Fitting a nanobody to holo-[acyl-carrier-protein] synthase

How does a protein grip a surface where charges and greasy side chains lie side by side? This site on holo-[acyl-carrier-protein] synthase from Clostridia mixes acids, bases, aromatic rings and a glycine-rich loop. Covering its polar groups displaces water, so a binder must offer something in return.

The target: MSIGIDIVEVERIKRACKNKRFFKKIFSDKEINTLNENKFFFQSIAARFAAKEAVAKALGTGIGEVSWKDIEILKDEKGKPRVFLYGKAKDIFLKKGFKFIDISLSHTKEYACAVACIMGGLFDESGNAGNHEENG

The starting binder, a nanobody: EVQLVESGGGLVQAGGSLRLSCAASGFTDDVLLNTWYRQAPGKEREWVAAIDFIDKTHYADSVKGRFTISRDNSKNTVYLQMNSLKPEDTAVYYCNVLAIDDDDDEVDYWGQGTQVTVSS

Predicted starting complex, target first:
Amino acid sequence: MSIGIDIVEVERIKRACKNKRFFKKIFSDKEINTLNENKFFFQSIAARFAAKEAVAKALGTGIGEVSWKDIEILKDEKGKPRVFLYGKAKDIFLKKGFKFIDISLSHTKEYACAVACIMGGLFDESGNAGNHEENG
Amino acid sequence: EVQLVESGGGLVQAGGSLRLSCAASGFTDDVLLNTWYRQAPGKEREWVAAIDFIDKTHYADSVKGRFTISRDNSKNTVYLQMNSLKPEDTAVYYCNVLAIDDDDDEVDYWGQGTQVTVSS
């Protein structure tokens, strides 16, 4: 099991997002659509930024080796946040034998935080790839 | 014209410290990320550390707790403080800037590298 956590000031994200060019390089078109560009919610943006960083930490790396867009945070039909990995982030995830990833997000008016939990071989006490592998 | 110049490399005994600098000039682009890479002889280039546009830092596991990346925007300079150096840290260290150009395209700029040699 690998865990990453990150916290970010909402105001820092708000100031950085004044440059829309940065925003479009950090978030995918799908992520932007879920954020409702006409009703811009800086807390939600900050939480997703923290989530990308938390996932990178849980992979054992950081932004720079993986890009922000390698880690996409979307909502499922029930509104639950879900993580999708691409590029280098996906390669690291697979190479390390990880099987599952989940995240949780939270915020106040001033801060956003995220935790990422990554598992391989769930519910198994045997060897490597089977240590925590259980669900299908 | 964008130029990146690394400095601060050299020969140091194991356990010692060095501070690398990457001075940037000629930038008109928005900078997303400043990154240090290293390449030892016969090995692929390895990502080491990065600092992003909101000053959050990121480190490879092999250097966490020993290396610190920082940035002084007034000097357009990025630093890598390397402490508790090991022979395995011997490499040419390169700085990289990821920027957004006038056409909204990502562009990478690279320095020429500075040699770090850690003797046992």

Numbering runs sequentially along each chain, without any antibody convention. Every structure and effect here is computed, and none comes from a binding measurement. All mutations are in the binder, and each design is compared with the working design, the best so far.

Y59 in CDR2 only grazes target T61. How would you describe the impact of Y59F on binding?

Prediction: Negligible, most likely. Phenylalanine grazes the same residue, so the hydroxyl seems to contribute little. We keep tyrosine.

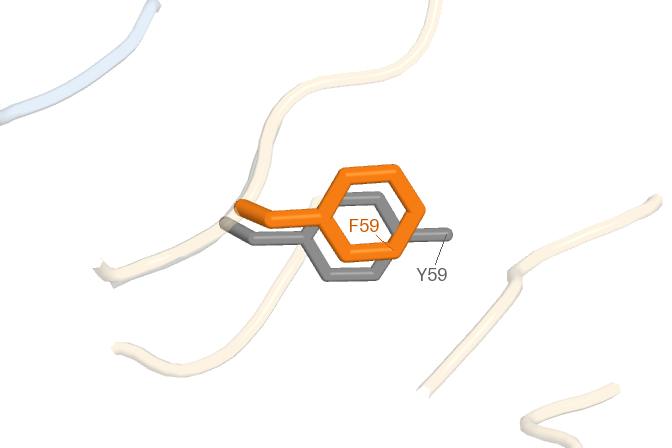
Y59F, with no target residue near enough to draw; close-ups show old side chains in gray, new ones in orange and target residues in blue. The close-ups each come from a single predicted structure, whose polar contacts are dashed; the description keeps to bonds found in a majority of the models.

In CDR2, I54 hydrogen-bonds through its backbone to target R12 and rests on F49. K56 forms salt bridges with target D6 and E53 and bonds to the I7 backbone, while H58 contacts target E53, G62 and I63. Does I54V+K56P+H58N disrupt association?

Prediction: Yes, severely, and no reliable pose emerges. Proline removes a charge and constrains the backbone, a plausible cause, although three changes share the blame.

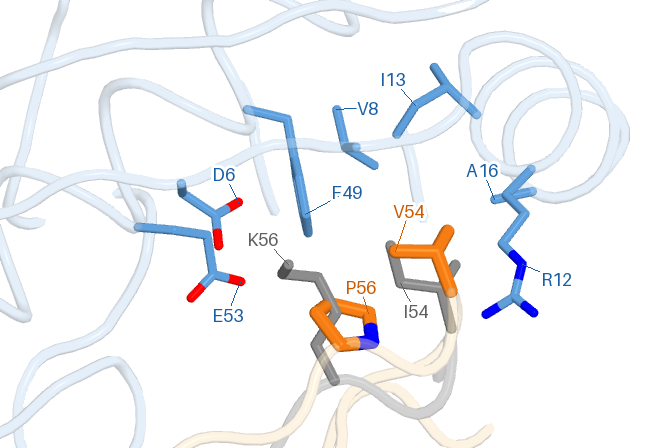
I54V and K56P near target D6, R12, F49 and E53.

D104 in CDR3 forms a salt bridge with target R21 and a backbone hydrogen bond to K25. Which way does D104T shift affinity?

Prediction: Downward; affinity likely drops sharply. The backbone bond survives, but the salt bridge goes, as does binder L32's contact with target K25. In this pose, the basic patch apparently needs the acid.

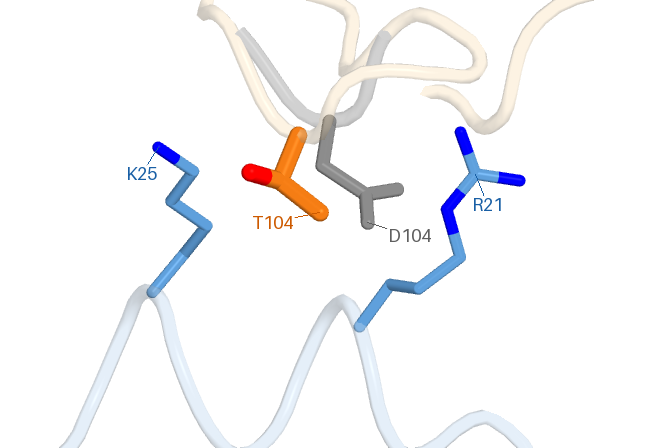
D104T beside target R21 and K25.

D30 in CDR1 hydrogen-bonds to target N19, pairs with R21 and touches F22. In CDR3, D102 and D105 skim target R21 and K25, respectively. What impact does D30F+D102W+D105T have?

Prediction: Strongly negative, most likely. Binder F30 retains only the F22 contact, W102 merely skims R21, and T105 finds no lasting partner. Binder I100 and D101 also lose their backbone bonds to target R21. Removing three acids near a basic patch may cost more than the rings repay.

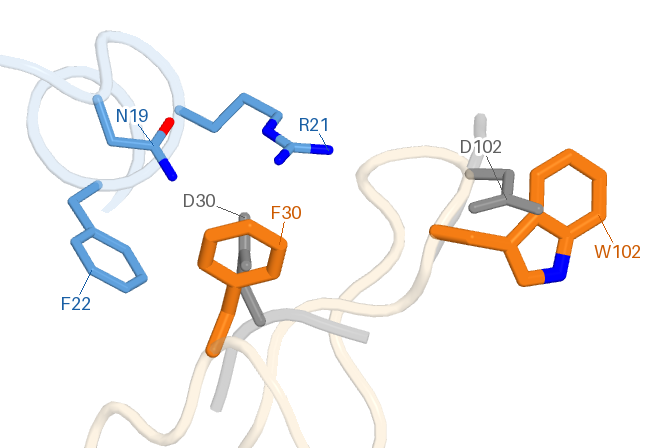
D30F and D102W near target N19, R21 and F22.

D30 still engages target N19, R21 and F22. L33 in CDR1 brushes target I63, G64 and W68, and I100 in CDR3 lies against target R21, F22 and K25. Does D30P+L33N+I100T disrupt association?

Prediction: No, association is promoted, and this becomes the working design. The pose shifts: binder P30 leaves the interface, T100 only brushes K25, and D29 takes up a salt bridge with target R21. Binder N33 and T35 now hydrogen-bond to the target I63 backbone, and binder L32 bonds to W68. Satisfying the target loop's backbone plausibly helps, but no single mutation can claim the gain.

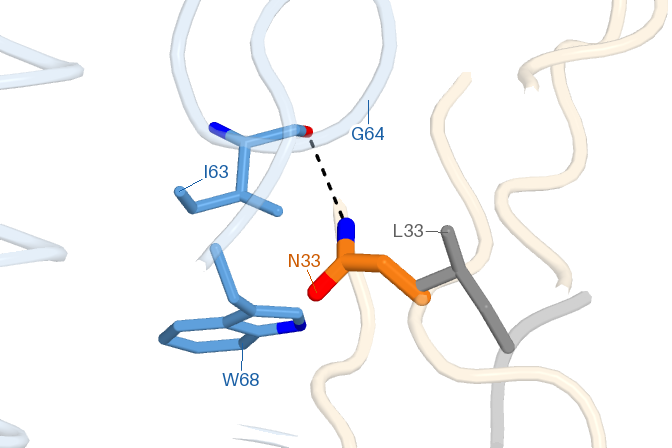
L33N beside target I63, G64 and W68.

I54 now packs against target R12, I13 and F49, keeping its backbone bond to R12. In which direction does I54V move affinity?

Prediction: Neither; affinity is likely unchanged. The shorter valine loses I13 but holds the rest, which appears sufficient. Isoleucine stays.

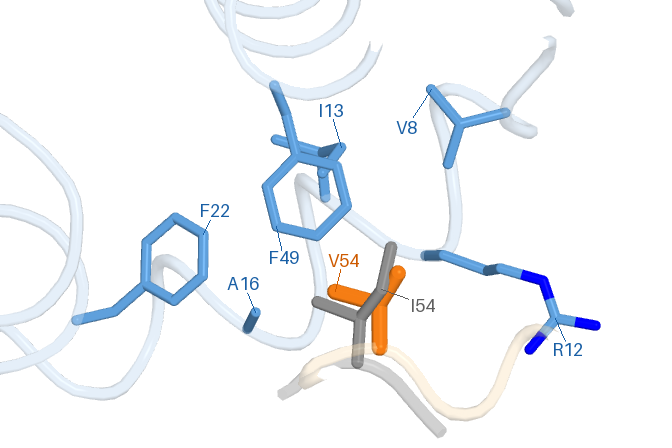
I54V among target R12, I13 and F49.

F53 in CDR2 nestles against target F22, K25 and I26. How would you describe the impact of F53Y?

Prediction: Positive, most likely, so the working design adopts it. Tyrosine keeps F22 and I26, drops K25 and shows no new hydrogen bond. The contacts do not explain the gain.

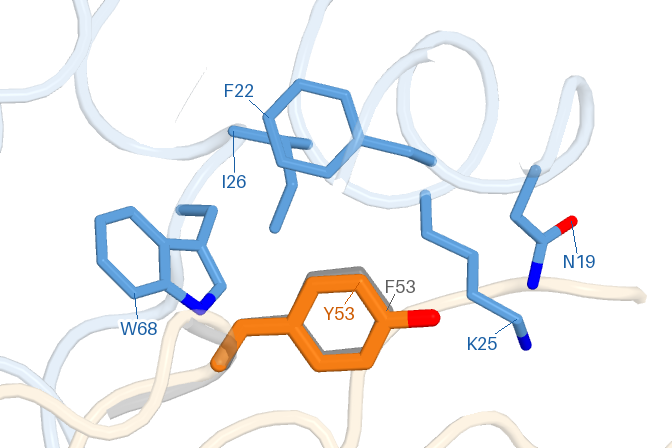
F53Y beside target F22, K25 and I26.

I54 still lies on target R12, I13 and F49. Does I54L disrupt association?

Prediction: No, association is essentially unaffected. Leucine preserves those contacts and adds target F22, suggesting a hydrophobic patch tolerant of different branching. We retain isoleucine.

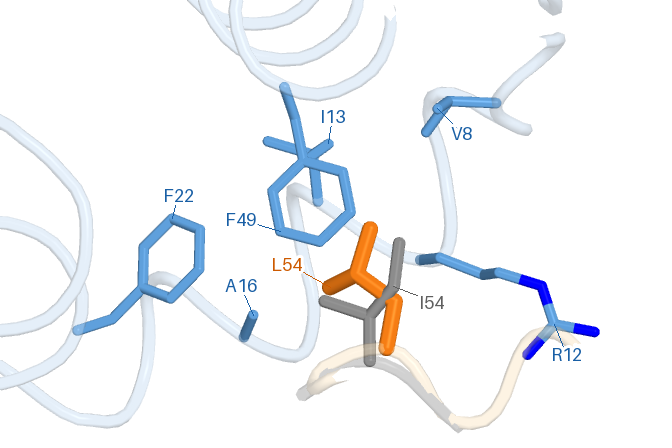
I54L among target R12, I13, F22 and F49.

L98 in CDR3 rests against target S67. Which way does L98F shift affinity?

Prediction: Steeply downward, with no dependable pose. A rigid, larger ring may not fit against this target loop, though that remains an inference.

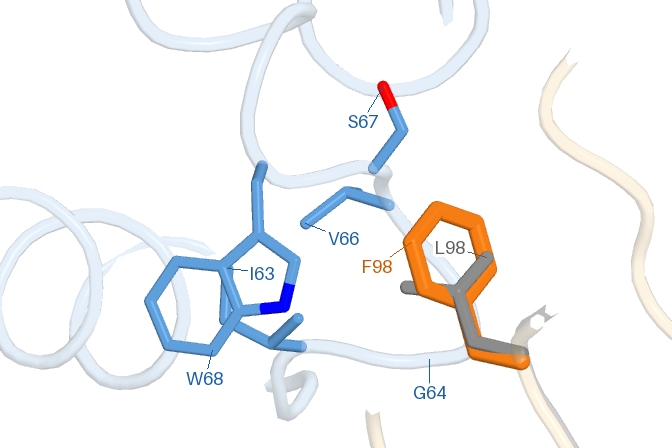
L98F near target I63, G64, V66, S67 and W68.

L32 in CDR1 contacts target K25 and W68, and Y53 contacts target F22 and I26. K56 pairs with target D6, bonds to the I7 backbone and lies along V8 and R12. What is the impact of L32I+Y53F+K56V?

Prediction: Very negative, most likely; the model cannot place the binder with confidence. Undoing the favorable tyrosine and removing the lysine's charge could both contribute, and L32I is untested alone.

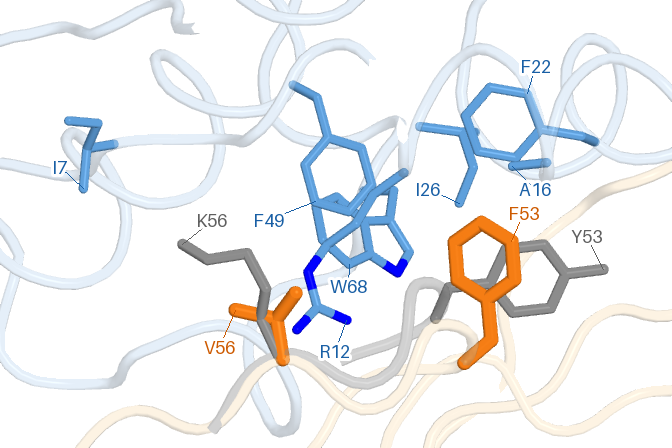
Y53F and K56V overlaid on the working pose, near target I7, R12, F22 and I26.

T35 in CDR1 hydrogen-bonds to the target I63 backbone. In CDR3, N96 touches target G64, and E106 bonds to target S67 and the backbone of W68 and K69. Does T35H+N96L+E106Y disrupt association?

Prediction: Yes, badly, leaving no trustworthy pose. Tyrosine cannot reproduce a carboxylate's several hydrogen bonds, and the other substitutions may crowd the loop.

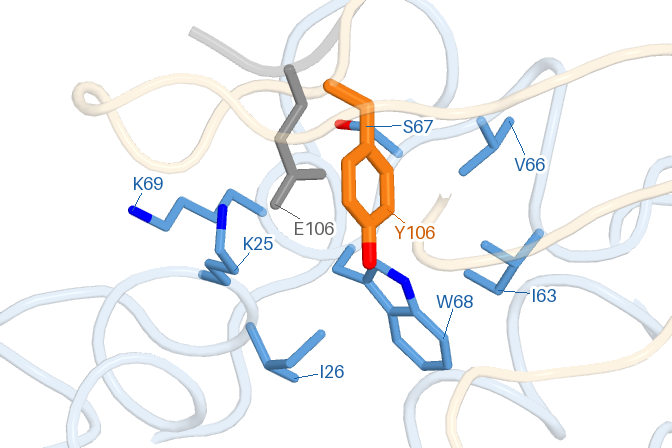
E106Y overlaid on the working pose, near target S67, W68 and K69.

H58 now hydrogen-bonds to target D6, E53 and K57, while N96 and L98 touch target G64 and S67. Where does H58K+N96H+L98Q take affinity?

Prediction: Far downward, and the pose is uncertain. Histidine can both donate and accept hydrogen bonds, whereas lysine only donates and might repel target K57. The other two mutations could matter as much.

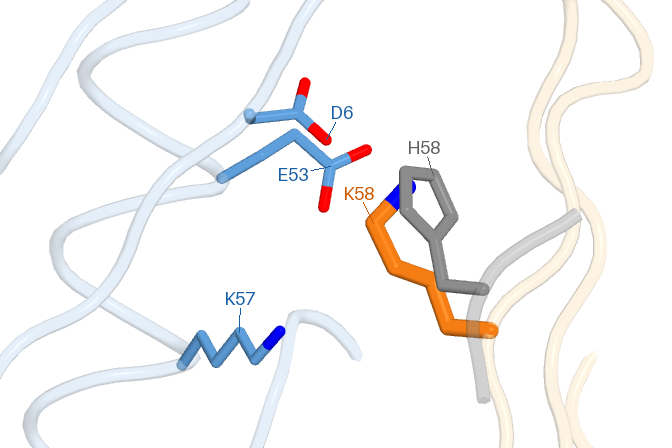
H58K beside target D6, E53 and K57.

N33 and T35 both bond to the target I63 backbone, and N96 sits against target G64. How would you describe the impact of N33K+T35Y+N96K?

Prediction: Heavily negative, most likely, with no convincing arrangement. All three replacements are larger, and may hold the binder away from the backbone that short polar groups could reach.

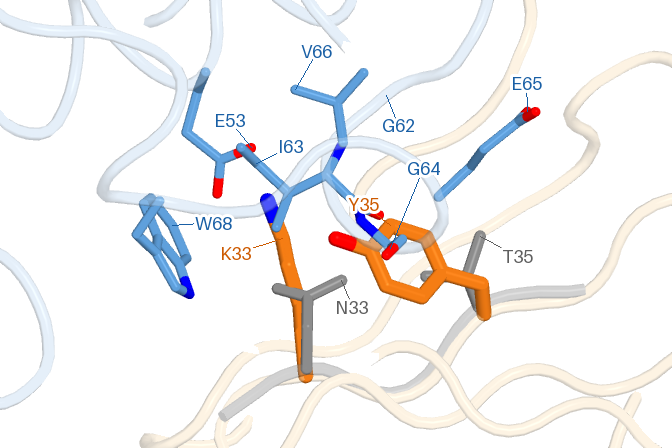
N33K and T35Y overlaid on the working pose, near target G62, I63 and G64.

D52 in CDR2 touches target F49 and W68, close to the like charge of target E53. N33 bonds to target I63, and I54 covers target R12, I13 and F49. Does N33M+D52M+I54M disrupt association?

Prediction: Yes, profoundly; no credible pose is found. Any relief of charge repulsion is perhaps outweighed by losing N33's hydrogen bond and accommodating three long, flexible chains.

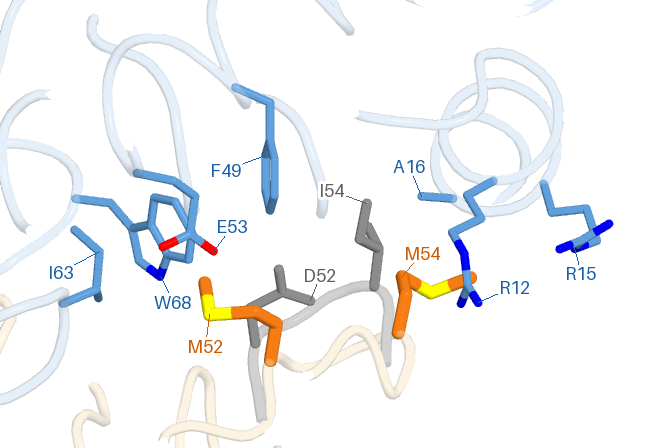
I54M and D52M overlaid on the working pose, near target R12, F49, E53 and W68.

D29 in CDR1 now only skims target R21 and K25, and D55 in CDR2 skims target R12. D52 remains against target F49 and W68, near E53. Which way does D29W+D52H+D55G shift affinity?

Prediction: Sharply downward, without a reliable pose. Even loosely placed acids may attract this basic surface, or D52 may help shape its loop; we cannot separate these possibilities.

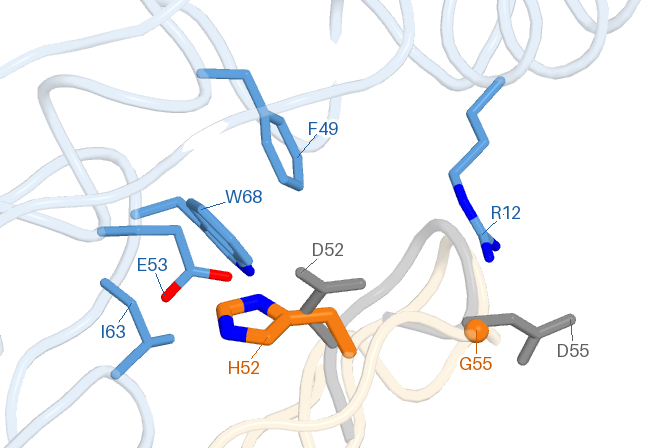
D52H and D55G overlaid on the working pose, near target R12, F49, E53 and W68.

K56 pairs with target D6, bonds to the I7 backbone and packs along V8 and R12. What impact does K56Y have?

Prediction: Negative, most likely, though not drastically. Tyrosine keeps the packing and hydrogen-bonds to target E9, but gives up D6 and I7. The new bonds apparently cannot replace those of the charged amine.

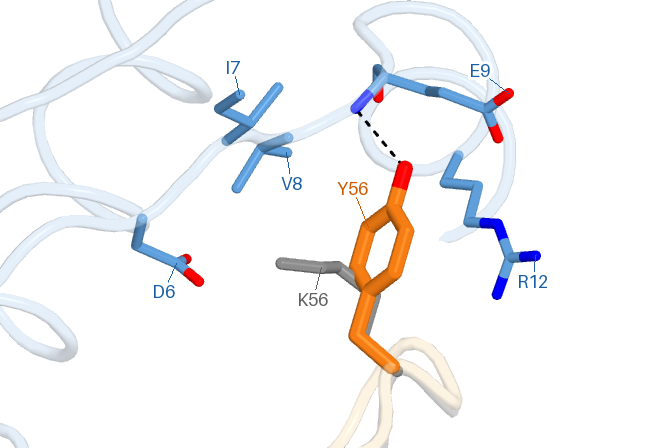
K56Y near target D6, I7, V8, E9 and R12.

I54 rests on target R12, I13 and F49, K56 engages target D6 and I7, and L98 touches target S67. Does I54L+K56R+L98K disrupt association?

Prediction: Yes, greatly, despite added contacts. Binder L54 keeps its partners, R56 pairs with target D6 and E53, and K98 bonds to target G64 and S67. However, binder L32 loses its bond to W68, and E106 lets go of K69. Since I54L alone is neutral, suspicion falls on the other two, perhaps through disturbance of this loop contact.

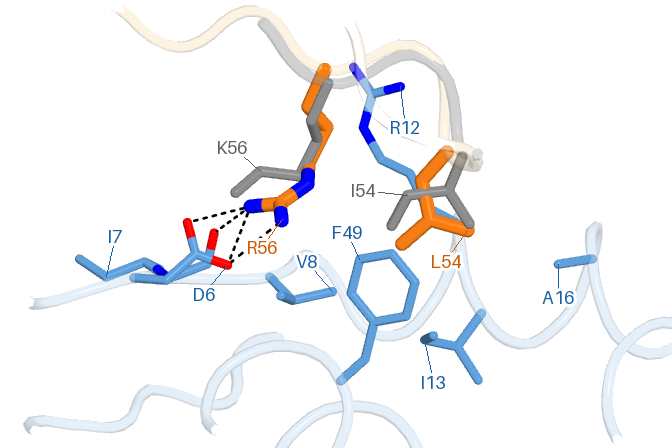
I54L and K56R near target D6, I7, R12, I13 and F49.

With binder Y53 now next door, I54 contacts target R12, I13 and F49. Which way does I54V shift affinity in this setting?

Prediction: Neither way, most likely. Valine again loses I13, while binder D29 and D104 gain salt bridges with target K25 and R21 for no net benefit. The missing methyl seems dispensable, and isoleucine stays.

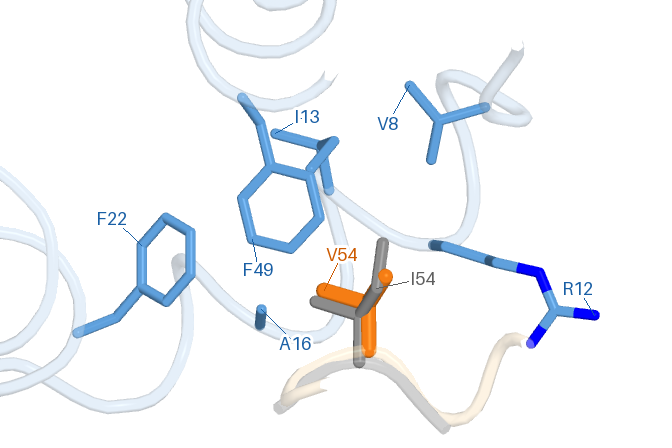
I54V beside target R12, I13, F22 and F49.

The best design overall carries D30P+L33N+F53Y+I100T. It is predicted to bind better than the start, with a confidently modelled interface.

Its sequence: EVQLVESGGGLVQAGGSLRLSCAASGFTDPVLNNTWYRQAPGKEREWVAAIDYIDKTHYADSVKGRFTISRDNSKNTVYLQMNSLKPEDTAVYYCNVLATDDDDDEVDYWGQGTQVTVSS

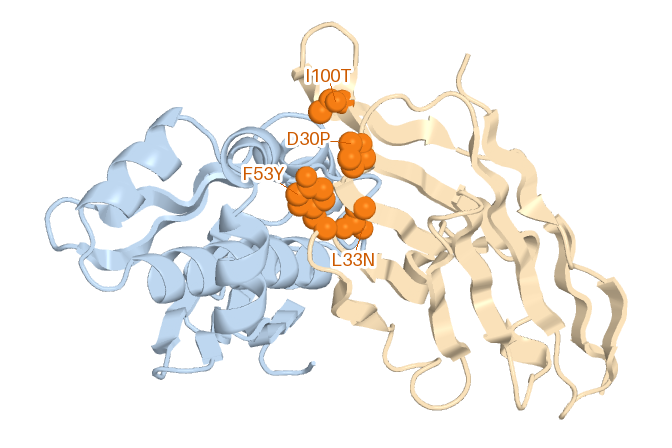
The whole final complex, with the target pale blue, the binder pale orange and side chains that differ from the start as orange spheres.

What, then, does this target want? Along its loop from T61 to K69, the predictions favor compact polar side chains at binder positions 33, 35 and 96, leucine at 32 and 98, and glutamate at 106. Much of this support comes from combined mutations. The framework joins in, with binder Y37 bonding to the loop's backbone, W47 packing against it and R45 pairing with target E65.

In CDR2, the predictions favor tyrosine at 53 against target F22 and I26, and a branched aliphatic residue at 54, where isoleucine, valine and leucine fare alike. Lysine at 56 and histidine at 58 serve the acids D6 and E53 on the target.

They argue against aromatic rings at 56 or 98, against enlarging several loop-facing residues together, and against stripping acids near target R21 and K25, although D30 can go in the shifted pose. Extra contacts alone do not ensure better predicted binding.